The target was small ribosomal subunit protein bS6 from Methylibium petroleiphilum.

Target sequence: MRHYEIVLLIHPDQSEQVPAMLERYKGLVTAAGGKVHRVEDWGRRQLAYLINKLAKAHYLCLNIECSKETLLELETGFKFNDAVLRHLTVVKSKAETAPSIMMKAVEREESRKAPQPQEAAA

Starting minibinder sequence: GPIPSPEESPAFRRLLRAIASPDFRRDSTVLVEDEDDGIAIELSYSEDGRVVIIAYDRDGRKVGLHPATVARSQIARYAREAFARFAEALRRAR

Modelled complex:
Amino acid sequence: MRHYEIVLLIHPDQSEQVPAMLERYKGLVTAAGGKVHRVEDWGRRQLAYLINKLAKAHYLCLNIECSKETLLELETGFKFNDAVLRHLTVVKSKAETAPSIMMKAVEREESRKAPQPQEAAA
Amino acid sequence: GPIPSPEESPAFRRLLRAIASPDFRRDSTVLVEDEDDGIAIELSYSEDGRVVIIAYDRDGRKVGLHPATVARSQIARYAREAFARFAEALRRAR
């Protein structure tokens, strides 16, 4: 068992399928005796460069503890799912449970998007 | 604490592993972070060979952006140079 962090870039038009995708991935991990330590939904984010001619992607971040065999099964599923544009898996030294730096960045960006009220607006 | 050197940074080591992966190619985005380093790094590698690296501090603020056109074999060296600049920027911000 090792700790992994998986960042998924999901086709922006497939955001409605994200809950079902997450349940399936979590189920694969837990059914094999692993653990899901953190799941973050970063929402639709503007890409620095186009990916598959898309300007945005729906980002997910999963922090899991599983065997290499379970990881390979997950990654095979990502490669065969057309909704998954890209995935990135990195090995971590420990379980991650607190909000990530990227989640804080996303929350900061969402705060900047809030409309400014006008005193005379009606 | 101060941002470690590239050799001492878990976040940077993870970035190098991602760049080395067979799955890292044009049209790739890499996102890594480490809470103890206090940095998150996003690297985007475009279809036409452009690379941008964006760093975020512990509070989610952007601390740097480093665009360039680089050969695939040079991206790891480029990322090391960019990380050194981000680390210096974070030290001055404190």

All structures and binding effects here were computed rather than measured, and they may be mistaken.

D57Y yielded a binder predicted to grip the target far less firmly than the starting design, which served as the baseline. Asp57, in the binder's third strand, had only grazed target Ile101, yet with tyrosine there the binder could not be placed reliably. So slight a contact did not explain so large a loss.

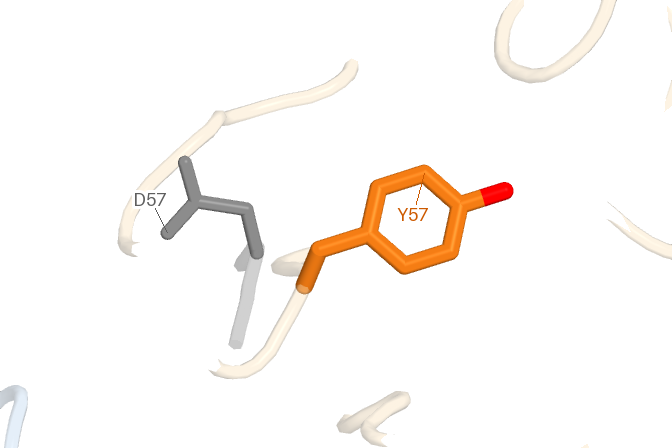
D57Y overlaid on the baseline pose, with no target residue near enough to draw; close-ups show the old side chain in gray, the new in orange and target residues in blue. Throughout, dashed lines are the polar contacts of just the one model drawn; the text follows the consensus of the predictions, so the two can differ.

The E42P mutant was predicted to engage the target much less strongly than the baseline did. Glu42, in the binder's second strand, had formed a salt bridge with target Arg45 and a hydrogen bond with target Tyr59. Proline can replace neither interaction and lacks the backbone NH used in strand pairing, so both lost contacts and a distorted sheet may explain why no dependable complex emerged.

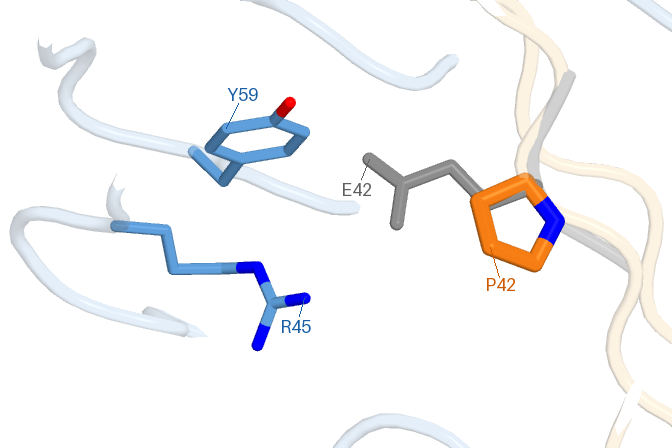
E42P overlaid on the baseline pose, with target Arg45 and Tyr59.

Introduced into the binder, Y56T gave a computed affinity that was severely compromised. Tyr56 had reached from the third strand to rest against Met102 and Ala105 in a target helix. The mutant's position was uncertain, plausibly because threonine was too short to fill the space the aromatic ring had occupied.

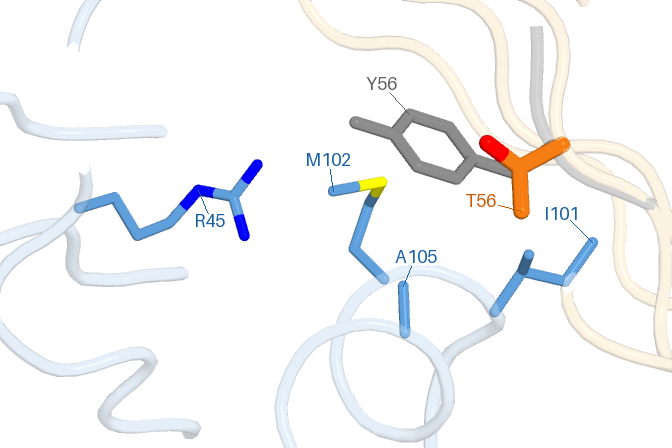
Y56T overlaid on the baseline pose, with target Arg45, Ile101, Met102 and Ala105.

The modelled grip of the E33K mutant loosened sharply. Glu33, in the binder's first strand, had made a backbone hydrogen bond to target Lys92, lain against Ser100 and Ile101, and hydrogen-bonded to the backbone of Ile101 and Met102. A carboxylate suits the exposed NH groups at the start of a helix. Lysine cannot accept those bonds, which probably accounted for the lack of a well-defined complex.

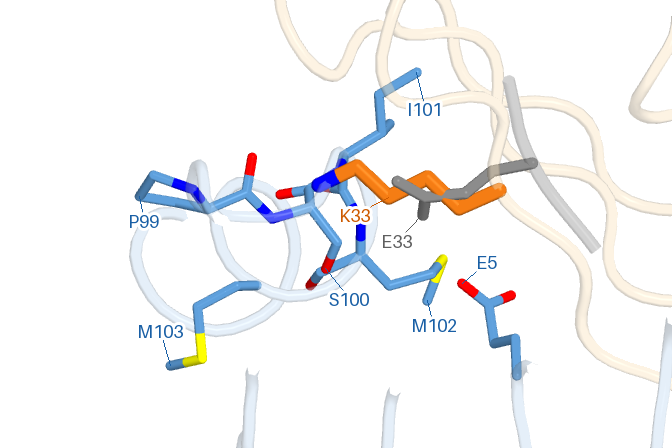
E33K overlaid on the baseline pose, with target Glu5 and the stretch from Pro99 to Met103.

R26L left the design about as good a predicted binder as the baseline and was not kept. Arg26, in a binder loop, had no lasting contact with the target, and leucine only brushed target Arg86. Elsewhere, binder Ser44 gained contact with target Tyr49, while binder Asp27 lost its salt bridge to Arg86. These shifts may have offset one another.

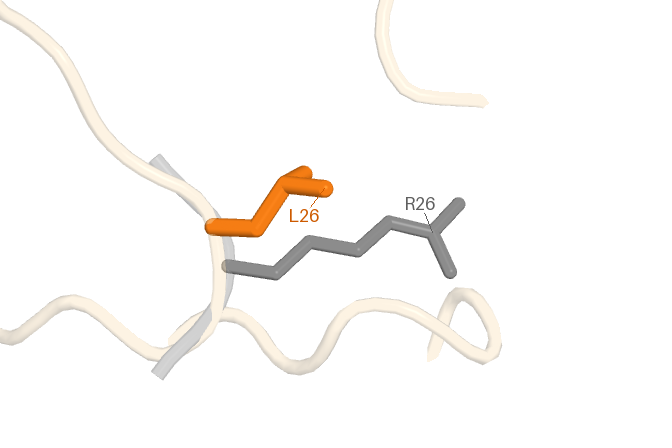
R26L, with no target residue close enough to draw.

The D34I mutant was expected to bind far less tightly than the baseline. Asp34, in the binder's first strand, had made only glancing contact with target Ile101, and the isoleucine version had no trustworthy placement. The contacts left the reason open.

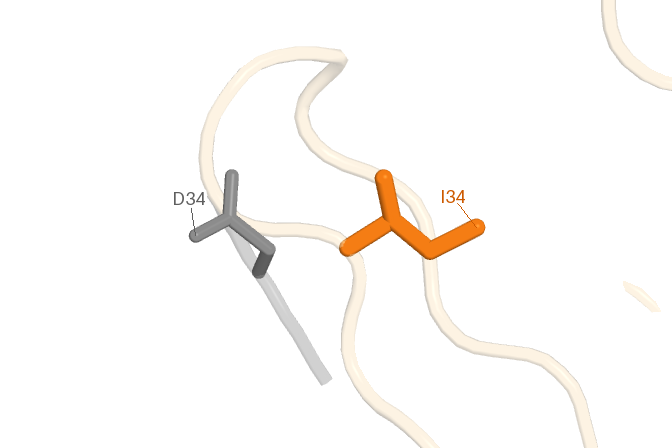
D34I, with no target residue within drawing range.

S46M yielded a binder computed to hold the target much less firmly than the baseline. The small Ser46, in the binder's second strand, had nestled against Tyr49 in a target loop. Methionine is considerably longer and may have crowded that ring, although the mutant's docking was too uncertain to show this.

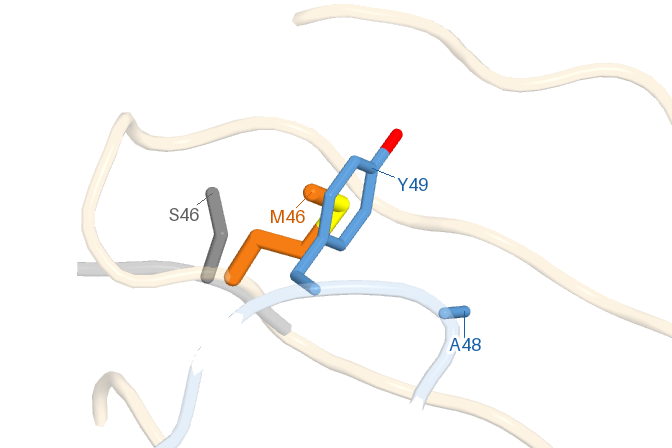
S46M overlaid on the baseline pose, with target Ala48 and Tyr49.

In the prediction, the V30P mutant engaged the target less strongly than the baseline did. Val30, in the binder's first strand, had made a hydrophobic contact with target Leu88. Valine favors strands and proline tends to interrupt them, so a disturbed backbone was a reasonable explanation for the poorly defined complex.

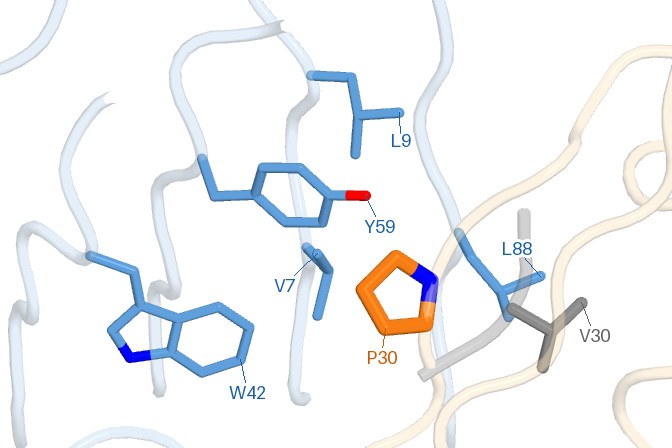
V30P, with target Val7, Leu9, Trp42, Tyr59 and Leu88.

Once in the binder, A40D gave a greatly reduced predicted affinity. Ala40, in the second strand, had tucked its methyl group against target Ile101 and Met102. Aspartate would put a charge beside these hydrophobic side chains, where shedding water is costly, and that may be why no convincing bound arrangement appeared.

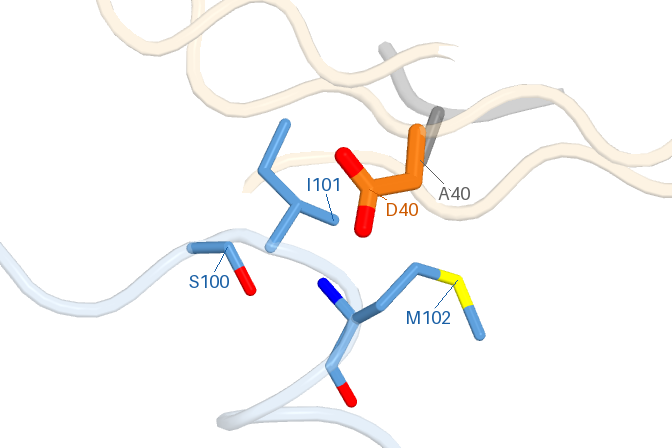
A40D overlaid on the baseline pose, with target Ser100, Ile101 and Met102.

The computed grip of the R58Q mutant loosened. Arg58, in a binder loop, had made a backbone hydrogen bond to target Lys104, and glutamine preserved it. Farther away, target Tyr49 gained contact with binder Ser44 and lost contact with binder Val52. That exchange or the missing positive charge might have mattered, but the local contact offered no explanation.

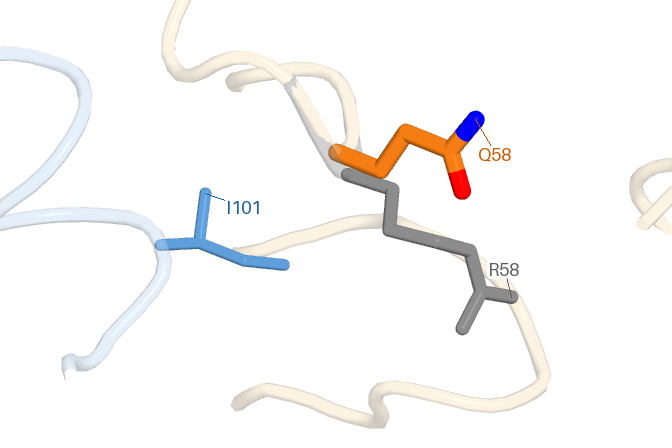
R58Q, with target Ile101.

R50L left the design a far weaker binder in the prediction. Arg50, in the binder's third strand, had lain against target Tyr49, whereas the mutant found no reliable position. Arginine offers an aromatic ring both a long aliphatic stem and a flat, charged tip, and the shorter, branched leucine was perhaps a poor substitute.

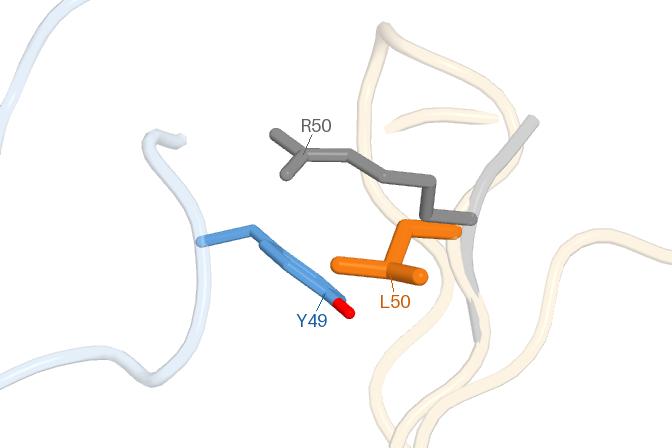
R50L overlaid on the baseline pose, with target Tyr49.

The G60L mutant was modelled as binding much less tightly than the baseline. Gly60, in a binder loop, had skimmed Ile101, Lys104, Ala105 and Arg108 along the target helix, and with leucine the complex became uncertain. There may have been no room for a side chain, or the loop may have needed backbone angles that only glycine adopts easily.

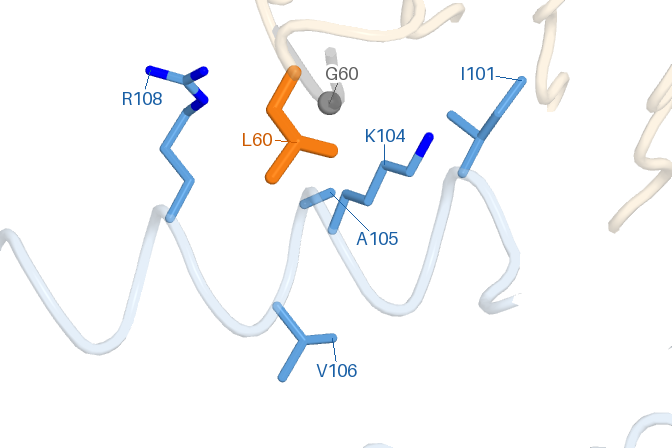
G60L overlaid on the baseline pose, with target Ile101, Lys104, Ala105, Val106 and Arg108.

S46H yielded a binder expected to grip far less firmly than the baseline. The contact between binder Ser46 and target Tyr49 again gave way to an ill-defined complex. Histidine and methionine differ in polarity and shape, but both are much larger than serine, so together they suggested a limit on size.

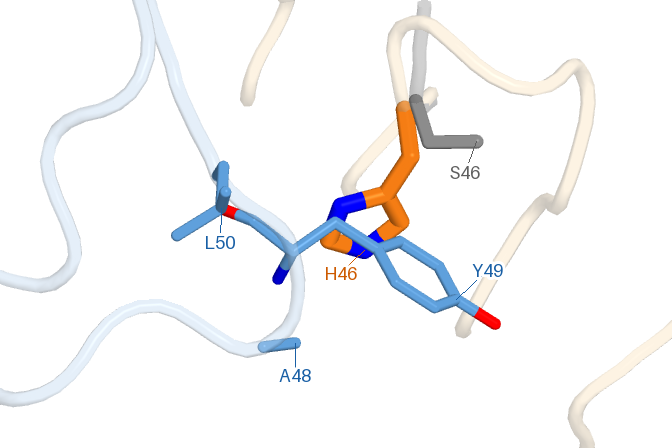
S46H overlaid on the baseline pose, with target Ala48, Tyr49 and Leu50.

The V52K mutant was predicted to engage the target more strongly than the baseline did, and it became the new baseline. Val52, in the binder's third strand, had touched target Ala48 and Tyr49. Lysine retained the Tyr49 contact, and binder Ser44 also met that residue. Lysine's flexible stem may have fitted along the ring while leaving its charge hydrated. The Ser44 contact alone was unlikely to explain the gain, since it had also appeared with R26L and R58Q, neither of which helped.

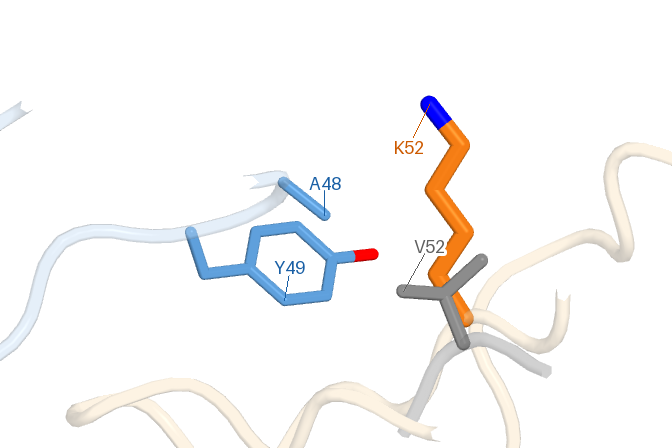
V52K, with target Ala48 and Tyr49.

Added to the V52K baseline, T29I gave a greatly improved computed affinity and was carried forward too. Thr29, in the binder's first strand, had only lightly touched target Leu9, Ile51, Tyr59 and Leu88, whereas isoleucine packed against Ile51. Both residues are beta-branched and suit a strand, but isoleucine has an ethyl group where threonine has a hydroxyl. It probably matched this hydrophobic patch better while preserving the backbone.

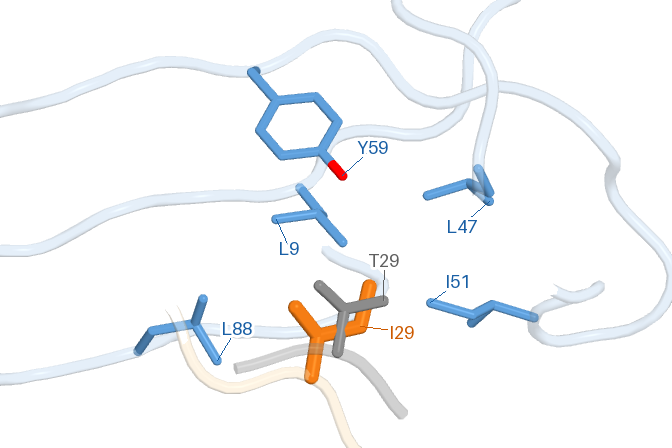
T29I, with target Leu9, Leu47, Ile51, Tyr59 and Leu88.

The predicted grip of the V51N mutant loosened drastically relative to the T29I/V52K baseline. Val51, in the binder's third strand, had formed a backbone hydrogen bond with target Tyr49, and the mutant could not be docked with any certainty. Such a bond needs no particular side chain, so the effect was probably indirect, with the polar asparagine unsettling the strand or its packing.

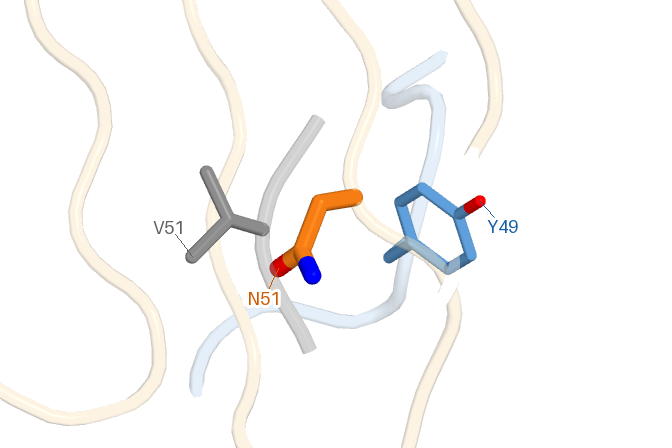
V51N, with target Tyr49.

E33F left the design a much weaker predicted binder than the baseline, with no clear bound position. Phenylalanine offered ample surface for packing, but it could not reproduce the hydrogen bonds from binder Glu33 to the backbone of target Ile101 and Met102. Together with E33K, this pointed to the carboxylate as the feature that mattered.

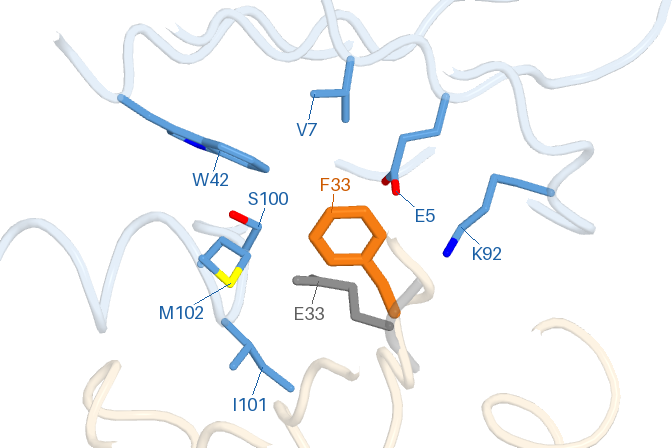
E33F overlaid on the baseline pose, with target residues including Trp42, Lys92, Ser100, Ile101 and Met102.

The V51A mutant was computed to bind about as tightly as the baseline, and the replacement was not adopted. Alanine preserved the backbone hydrogen bond to target Tyr49, and binder Ile29 gained contacts with target Leu9 and Leu88 without a net benefit. Valine's bulk thus seemed dispensable, suggesting that the trouble with asparagine had been its polarity or backbone preferences.

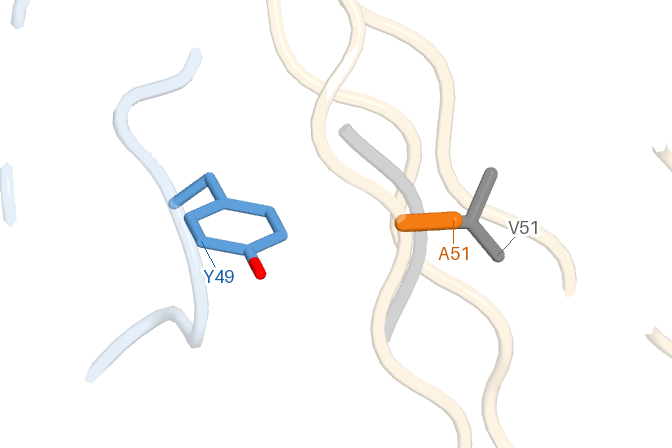
V51A, with target Tyr49.

The best design overall was T29I/V52K, which had a confidently modelled interface and was predicted to bind far more strongly than the starting design.

Final sequence: GPIPSPEESPAFRRLLRAIASPDFRRDSIVLVEDEDDGIAIELSYSEDGRVKIIAYDRDGRKVGLHPATVARSQIARYAREAFARFAEALRRAR

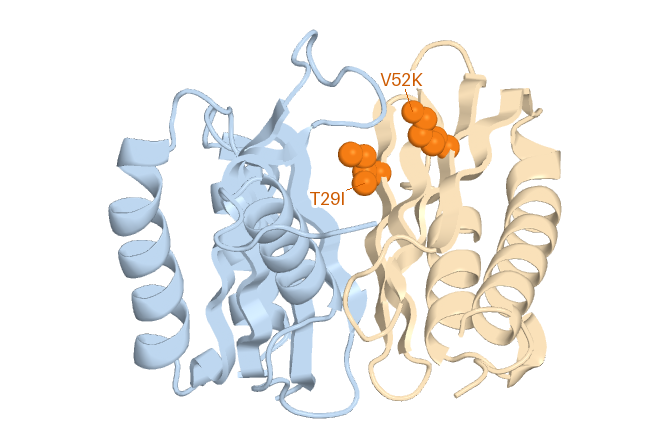
The whole final complex, with the target in pale blue, the binder in pale orange and the T29I/V52K side chains as orange spheres.

Taken together, the predictions favored a binder that presented intact strands to several patches of the target. The largest gain came from a hydrophobic, beta-branched side chain at binder position 29, against target Ile51. Around target Tyr49, they favored a small residue at binder position 46, arginine at 50, lysine at 52, and valine or alanine at 51, where the backbone made the bond. In the final complex, binder Ser44 joined this cluster and Lys52 also reached target Ala48.

At the target helix beginning with Ile101 and Met102, the predictions favored glutamate at binder position 33 to accept backbone hydrogen bonds, a small nonpolar residue at 40, tyrosine at 56 and glycine at 60. The final interface also had hydrogen bonds from binder Glu42 to target Tyr59 and from binder Tyr56 to target Arg45. Binder Asp27 formed a salt bridge with target Arg86, and binder Leu31 lay against target Trp42 and Met102, although neither position was varied.

The predictions disfavored proline at binder strand positions 30 and 42, bulk at 46 or 60, a negative charge at 40, asparagine at 51, and loss of the carboxylate at 33 or the ring at 56. They also favored keeping binder Asp34, Asp57 and Arg58, whose replacements cost more than their modest contacts would have suggested.